# Side-chain swaps in a nanobody against Malassezia CGI121

The target was the EKC/KEOPS complex subunit CGI121 from Malassezia.

Target sequence: METVTLPAAFPAAYRQVYLAKFEGVSNGGALKEALIAASKTPADSAERKRMDFAFIDARLVLSRQQLLTAVVQAIVAADRVSWKDELRVGMKTPSIHSEILWTLNPNNNIADALRQFGVAASTETLILVHVCALPPAGPDPVALAQHMDALVDGTLVAGVDTPVMASLALEPDSRRWKDVGKTYKLQETRAFQQHDTQAVEALVCSTVATKYVGA

Starting nanobody sequence: EVQLVESGGGVVQPGGSLRLSCAASGFTFPIKIMYWYRQAAGIERELIASIKRSGRTKYVDSVKGRFTISRDNSENTMYLQMNSLRAEDTGLYYCAAISLDRPVEGFGPPLYWGQGTLVTVSS

Computed backbone of the complex, before any changes:
């Protein structure tokens, strides 16, 4: 599990980001069903708290920067009180963790965001994200890691020194490459046509960074 | 309430074997993951092995190849087969489990603990 501490300028409730990657996942369908079941319970229920993570299919996630940009944008959307700007757009989803999935998706369709980036029965590589306060106001990191490991039937990848995204390199002309181009509408860009992997990753990050402009 | 009861500890010679058991009861949700911890005198409790309900296992390096964790989901019982025992394996062995009956909170892990069973490896 990777830990990211955000600067003190971030709201106290959203200063800590935990990232975990699981491979060989076998319970993606059960996780999706549990998320749907939890969404039908009261907002403060144990069921919602148990499932309070972003469950992200890693297929269209290209870089750590793409993912963390989505997290930061979701936090900014959640913290509408810190900004006096009357044009500031709030969250489009019920939770910060579902907001991360919406922010990753380049269009404004929440159902499409869940379909493209959400956990499914077909999910083989799964990323869990939890955004919270720093300990002790937020959960103990050891307990949180144990909870994630209990939820996901898969292999927790990355030790303390291995970045979550280290094994997710994009290959040109792969199925994943084509799916990224289609999802982010990059097929007519010079970066995509020239198989420039770094430039494609930068365009994807820029798309995520500008998600709330004009929304 | 979740209860975990260990058994099978005892005195054994170096190179010997023991089989520990942990019976779980009193839970609402199926226990997804169970653990064996050990505590030598004057040392903090350390995780040595874990097993998921699916059968996936994890071991610390010091016990790999010597210890085998298993579980019987129908009996809600976990086992630890300990072979090629060494003097440094002496200690209290604890069963622990995560029940998803309780969400993670800001203070401490959501673990349930057994009382421990003593393993002594001496000639």
């Amino acid at each position: 599990m990777e830990t990211v501490t955000l600067p003190a300028a971030f709201p106290a409730a959203y200063r800590q980001v935990y990232l975990a990657k699981f491979e060989g996942v076998s319970n993606g369908g059960a996780l999706k069903e549990a998320l749907i079941a939890a969404s039908k319970t009261p907002a403060d229920s144990a069921e919602r708290k148990r499932m309070d993570f972003a469950f992200i299919d890693a297929r269209l996630v290209l870089s750590r920067q793409q993912l963390l940009t989505a997290v930061v944008q979701a936090i900014v959307a959640a913290d509408r009180v810190s900004w006096k700007d009357e044009l500031r757009v709030g969250m489009k989803t019920p939770s910060i963790h579902s907001e991360i999935l919406w922010t990753l998706n380049p269009n404004n369709n929440i159902a499409d965001a869940l379909r493209q980036f959400g956990v499914a029965a077909s999910t083989e590589t799964l990323i869990l994200v939890h955004v919270c306060a720093l300990p002790p106001a937020g959960p103990d990191p050891v307990a949180l890691a144990q909870h994630m490991d209990a939820l996901v039937d898969g292999t927790l990848v990355a030790g303390v020194d291995t970045p979550v995204m280290a094994s997710l390199a994009l290959e040109p002309d792969s199925r994943r490459w084509k799916d990224v181009g289609k999802t982010y509408k990059l097929q007519e860009t010079r970066a995509f046509q020239q198989h420039d992997t770094q430039a494609v990753e930068a365009l994807v990050c820029s798309t995520v960074a500008t998600k709330y402009v004009g929304a | 309430e979740v209860q975990l009861v260990e058994s099978g500890g005892g005195v054994v010679q170096p190179g010997g074997s023991l089989r520990l058991s942990c019976a779980a009861s009193g839970f609402t949700f199926p226990i997804k993951i169970m653990y064996w911890y050990r505590q030598a005198a004057g040392i903090e409790r350390e995780l040595i092995a874990s097993i998921k309900r699916s059968g996936r296992t994890k071991y610390v390096d010091s016990v790999k190849g010597r210890f085998t964790i298993s579980r019987d989901n129908s009996e809600n019982t976990m086992y630890l087969q300990m072979n090629s025992l060494r003097a440094e394996d002496t200690g209290l062995y604890y069963c622990a489990a995560i029940s998803l009956d309780r969400p993670v909170e800001g203070f401490g892990p959501p673990l349930y603990w057994g009382q421990g069973t003593l393993v002594t490896v001496s000639s």

Every structure described here, and every gain, loss or tie, was computed rather than measured.

## 1. I98D and P109R

Together, I98D and P109R sharply lowered the binder's predicted affinity. In CDR3, Ile98 had packed against the target's helical residues Gln146 and Ala150, while Pro109 only grazed target Ala143. The mutant could not be placed reliably on the target. Burying a carboxylate against an alanine methyl group would probably be costly, but the arginine may also have contributed. The starting design remained the running best.

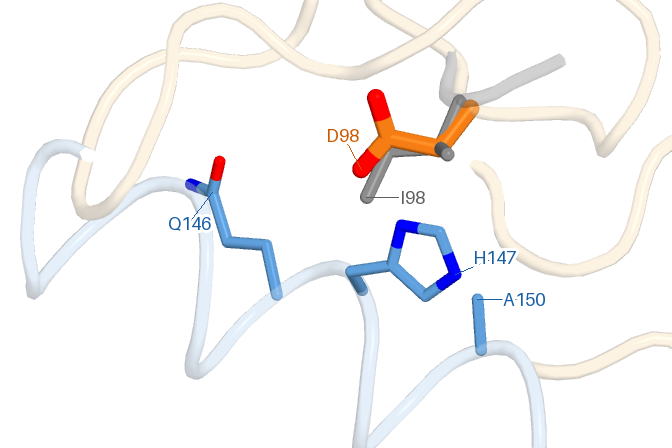
I98D overlaid on the earlier pose near target Gln146, His147 and Ala150, with the old side chain gray, the new one orange and target residues blue. The close-ups each come from a single predicted structure, whose polar contacts are dashed; the text goes by what most predictions agree on, which may be fewer bonds.

## 2. G106R and L111N

Once G106R and L111N were introduced, the modelled interaction weakened greatly. Both sat in CDR3, where Gly106 had brushed the target loop from Pro136 to Asp140, and Leu111 had rested on target Gln146. No dependable pose emerged. Arginine might have crowded the loop, or asparagine might have given up useful nonpolar packing. Neither swap was kept.

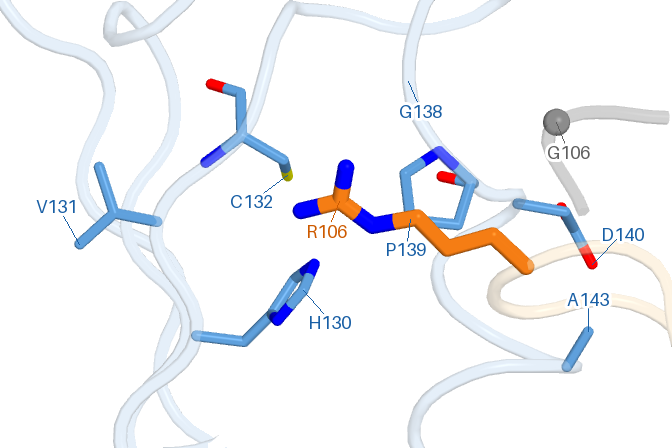
G106R superimposed on the earlier pose, with target residues including Gly138, Pro139, Asp140 and Ala143.

## 3. L111H

Predicted engagement of the target by the L111H mutant fell steeply. This time the binder leucine lying against target Gln146 was changed alone, and that was enough to leave the pose uncertain. A flat, polar imidazole probably could not cover the glutamine's methylene groups as leucine had, a shortcoming asparagine would share. Leu111 stayed.

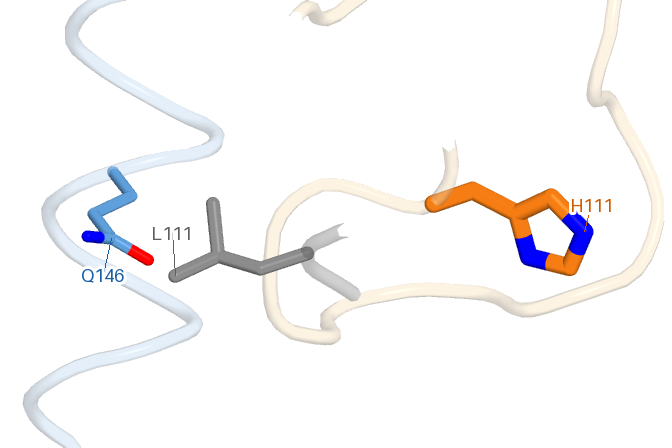
L111H beside target Gln146.

## 4. R56S

Against the target, the R56S mutant was predicted to perform far worse than the running best. Arg56 in CDR2 had formed a salt bridge with target Asp153, hydrogen-bonded to the backbone of target Gly24 and lain against target Gly154. Serine has neither the charge nor the reach for that arrangement, which may explain why no convincing complex was found. The arginine was retained.

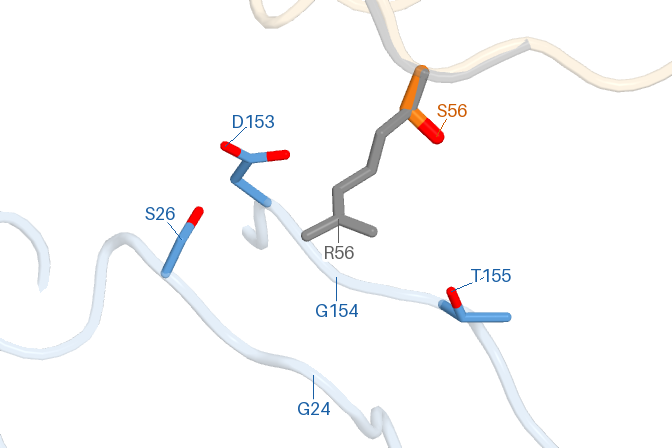
R56S laid onto the earlier pose among target Gly24, Ser26, Asp153, Gly154 and Thr155.

## 5. I33A

The effect of I33A was to lower the computed affinity. Ile33 in CDR1 had packed against target Ala150, and the alanine mutant had no well-defined placement. Because the target offered only a methyl group there, the binder presumably had to supply the bulk needed to close the gap. The starting design again stood.

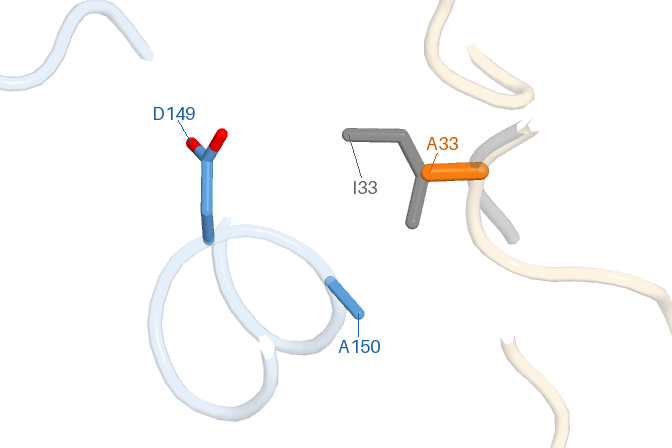
I33A overlaid on the earlier pose, facing target Asp149 and Ala150.

## 6. I33L and I98V

With I33L and I98V in place, the predicted interaction strengthened greatly. Binder Leu33 kept the contact with target Ala150 and also reached target Asp149. Binder Val98, a carbon smaller than isoleucine, still packed against target Gln146 and Ala150.

Both swaps preserved aliphatic character while changing shape, so they may have seated the binder more snugly on the helix. The added contact belonged to Leu33, but neither swap was tested alone and the credit could not be divided. Both were carried forward in the new running best.

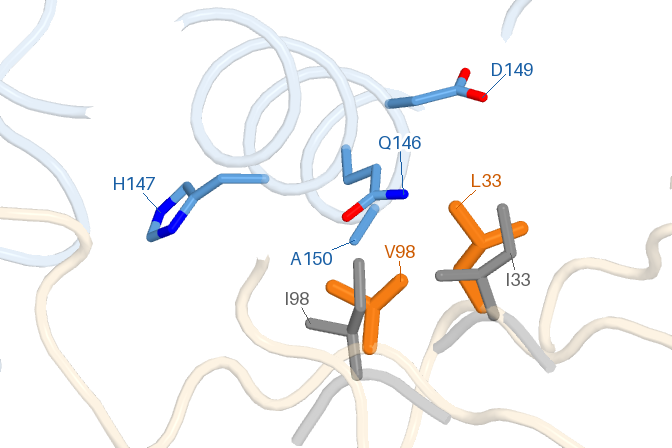
I33L and I98V with target Gln146, His147, Asp149 and Ala150.

## 7. L33A

Modelled engagement by the L33A mutant waned dramatically. The swap removed most of the binder side chain that had covered target Asp149 and Ala150, and left no trustworthy pose. Alanine had now lost to both isoleucine and leucine, suggesting that this position needed a sizeable hydrophobic group. Leu33 was kept.

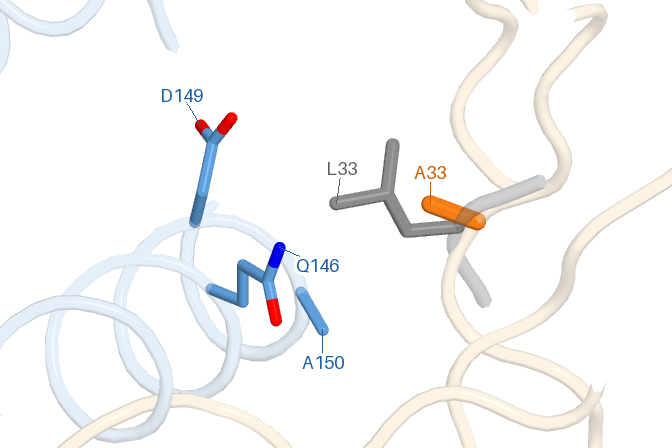
L33A superimposed on the earlier pose near target Gln146, Asp149 and Ala150.

## 8. P110F

The P110F mutant performed far worse than the running best in the predictions. Pro110 in CDR3 had sat against target Ala143, and with phenylalanine there the binder's position became uncertain. The aromatic ring may have been too large for a spot so close to the helix, though there was no reliable structure to confirm a clash. The swap was dropped.

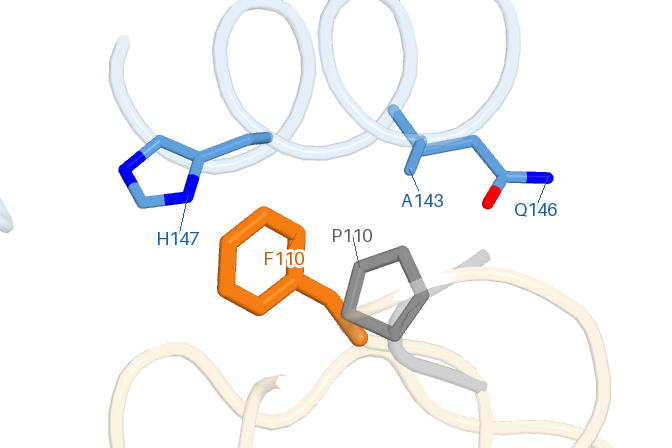
P110F laid onto the earlier pose beside target Ala143, Gln146 and His147.

## 9. E105D and P110S

Combining E105D with P110S cut the expected affinity severely. In CDR3, Glu105 had leaned on target Lys49 and Pro110 on target Ala143, but the new contacts could not be assigned with confidence. Aspartate kept the charge with less reach, and serine exchanged a nonpolar ring for a small polar group. Either could have done the damage, and neither was retained.

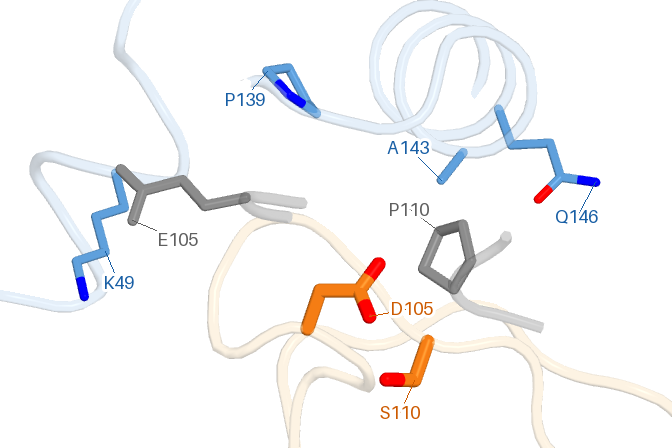
E105D and P110S with target Lys49, Pro139, Ala143 and Gln146.

## 10. F29L and P110T

After F29L and P110T went in, the computed interaction became much weaker. Phe29 in CDR1 had packed against target Arg50, and binder Pro110 against target Ala143. The mutant found no settled pose. Aromatic rings pair well with arginine, so leucine may have been a poor substitute, but threonine's hydroxyl could also have been unwelcome beside the target alanine. The running best was unchanged.

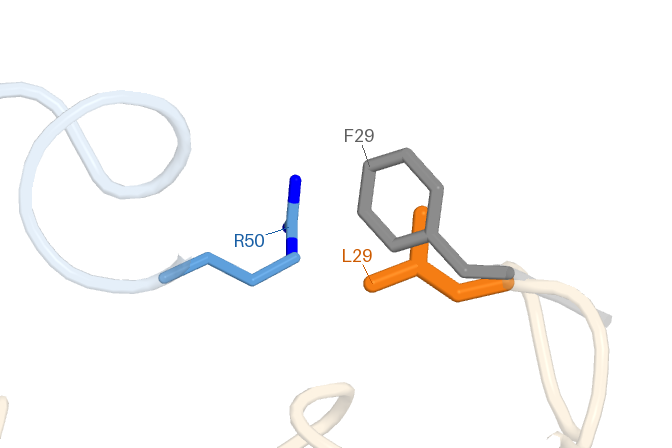
F29L overlaid on the earlier pose next to target Arg50.

## 11. R102Q and G106T

Predicted engagement by the mutant carrying R102Q and G106T stayed about the same. In CDR3, Gln102 skimmed target His147 just as arginine had. Thr106 made no lasting contact, whereas glycine had lightly touched target Pro136, Gly138 and Pro139. Binder Val104 picked up packing against target Phe53, without evident net benefit.

Both swapped positions looked peripheral. Glycine was apparently dispensable at 106, consistent with L111N having hurt the second mutant, although arginine might behave differently from threonine. Neither swap was carried forward.

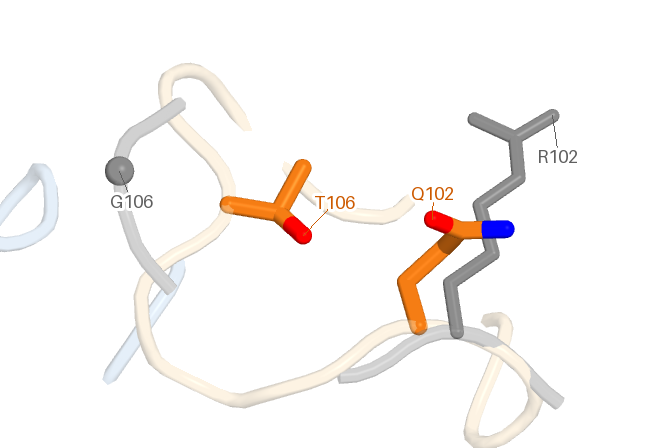
R102Q and G106T, with the old binder laid onto the new pose and no target residue near enough to draw.

## 12. R56T

Against the target, R56T was predicted to fare worse than the running best. Binder Thr56 only brushed target Gly154 and Thr155, losing the salt bridge to target Asp153 and the hydrogen bond to the backbone of target Gly24. Nearby binder Ser54 also lost its hydrogen bond to Asp153. Taken with R56S, this suggested that a short hydroxyl side chain could not replace the arginine, which may also have steadied its CDR2 neighbours. Arg56 remained.

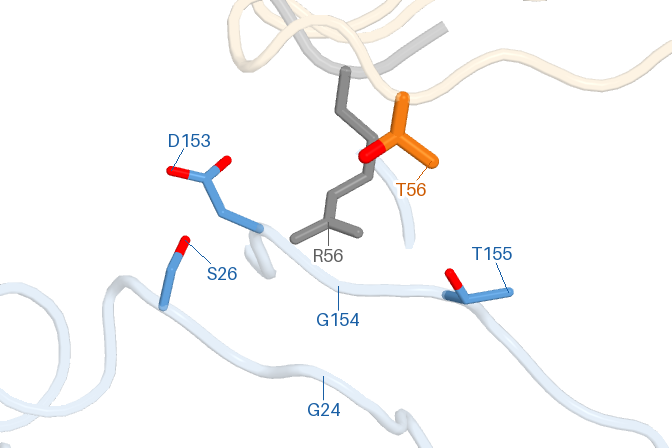
R56T among target Gly24, Ser26, Asp153, Gly154 and Thr155.

## 13. V104L

The V104L swap raised the binder's predicted affinity. Val104 in CDR3 had packed against target Pro139, Leu144 and His147, whereas leucine showed clear packing only against His147. A larger aliphatic group might suit this mostly nonpolar patch, but the contacts did not explain the gain. This mutant became the running best.

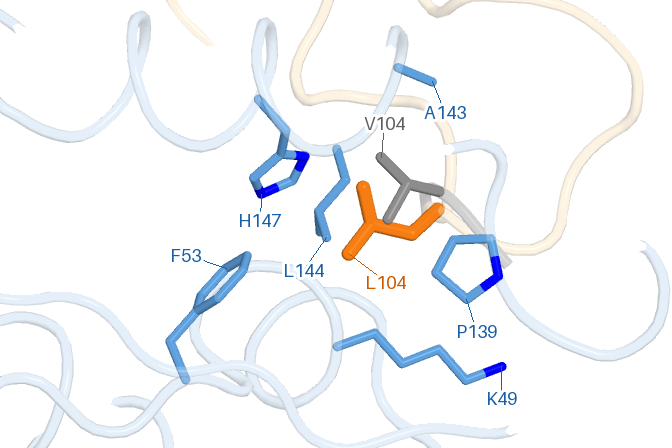
V104L with target Lys49, Phe53, Pro139, Ala143, Leu144 and His147.

## 14. P109S and P110V

Once P109S and P110V were introduced, the modelled interaction strengthened. Binder Ser109 grazed target Ala143 and binder Val110 packed against it, much as the prolines had, though neither kept its contact with target Gln146. The additions came elsewhere: binder Arg56 hydrogen-bonded to target Thr155, binder Leu104 packed against target Ala143, and binder Glu105 formed a salt bridge with target Lys49.

Removing consecutive prolines may have let CDR3 settle differently. Proline was evidently not essential at 110, and a compact nonpolar side chain perhaps suited the site better than phenylalanine, serine or threonine. However, valine arrived with Ser109 and in a binder already carrying Leu104, so its own contribution was uncertain. Both swaps joined the running best.

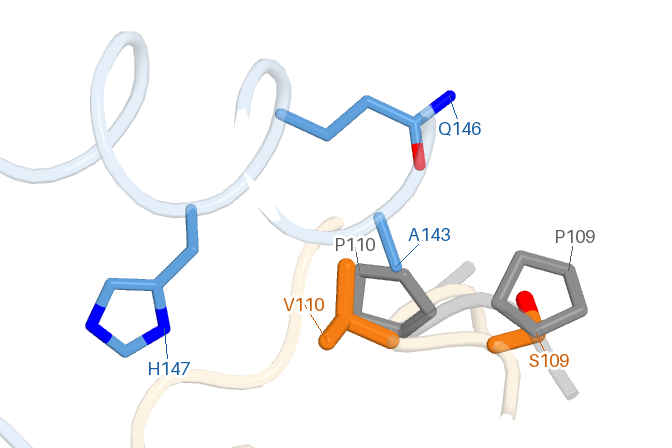
P109S and P110V beside target Ala143, Gln146 and His147.

## 15. F107L

Computed engagement by the F107L mutant was essentially unchanged. Phe107 in CDR3 had lain against target Pro135, Pro136 and Asp140, with a main-chain hydrogen bond to Pro136. Leucine kept only the packing against Pro136 and Asp140. Meanwhile binder Gly106 gained a main-chain hydrogen bond with target Asp140, and binder Pro103 lost its packing against target Lys49. These changes may have roughly cancelled, and Phe107 was retained.

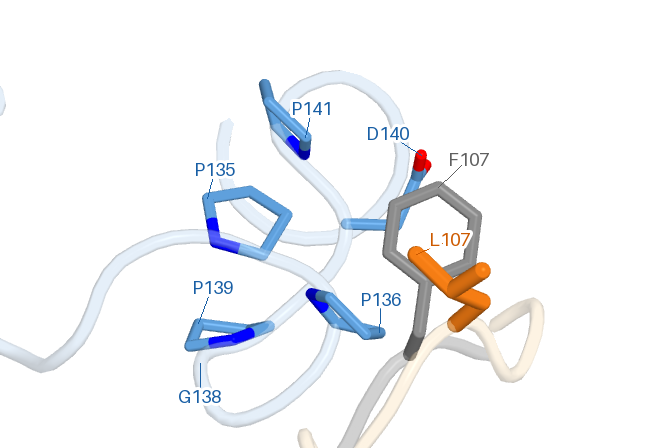
F107L along target Pro135, Pro136, Gly138, Pro139, Asp140 and Pro141.

## The overall best and what the target wanted

The best design came from mutant 14 and carried I33L, I98V, V104L, P109S and P110V. It was predicted to perform far better than the starting nanobody, and its interface was modelled with confidence.

Final sequence: EVQLVESGGGVVQPGGSLRLSCAASGFTFPIKLMYWYRQAAGIERELIASIKRSGRTKYVDSVKGRFTISRDNSENTMYLQMNSLRAEDTGLYYCAAVSLDRPLEGFGSVLYWGQGTLVTVSS

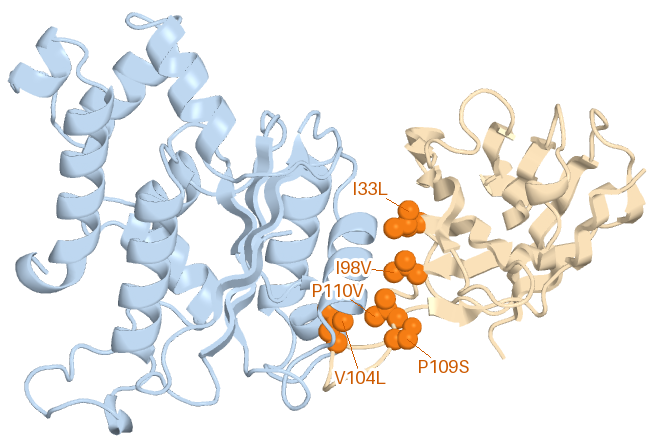
The whole final complex, with the target pale blue, the binder pale orange and side chains that differ from the start as orange spheres.

Along the target helix bearing Ala143, Gln146, His147 and Ala150, the predictions favored aliphatic side chains of well-matched size. On the binder, that meant Leu33 together with Val98, leucine at 104 and 111, and a compact nonpolar residue at 110, best as valine alongside Ser109.

At the acidic end of that helix and the loop beyond, they favored long, positively charged CDR2 side chains. Binder Arg56 paired with target Asp153, supported by binder Ser54, while binder Lys52 engaged target Asp149 and nearby backbone. Elsewhere, binder Phe29 and Leu100 met target Arg50, and binder Glu105 paired with target Lys49. Among these binder residues only Arg56 was swapped alone, so the case for the others rested mainly on modelled contacts.

The predictions left some latitude at binder positions 102, 106 and 107. They disfavored alanine at 33, short polar residues at 56, phenylalanine at 110 and histidine at 111. Less certainly, since the evidence came from paired swaps, they also argued against a charge at 98 or small polar groups at 110 and 111, where the best design laid nonpolar side chains against the helix.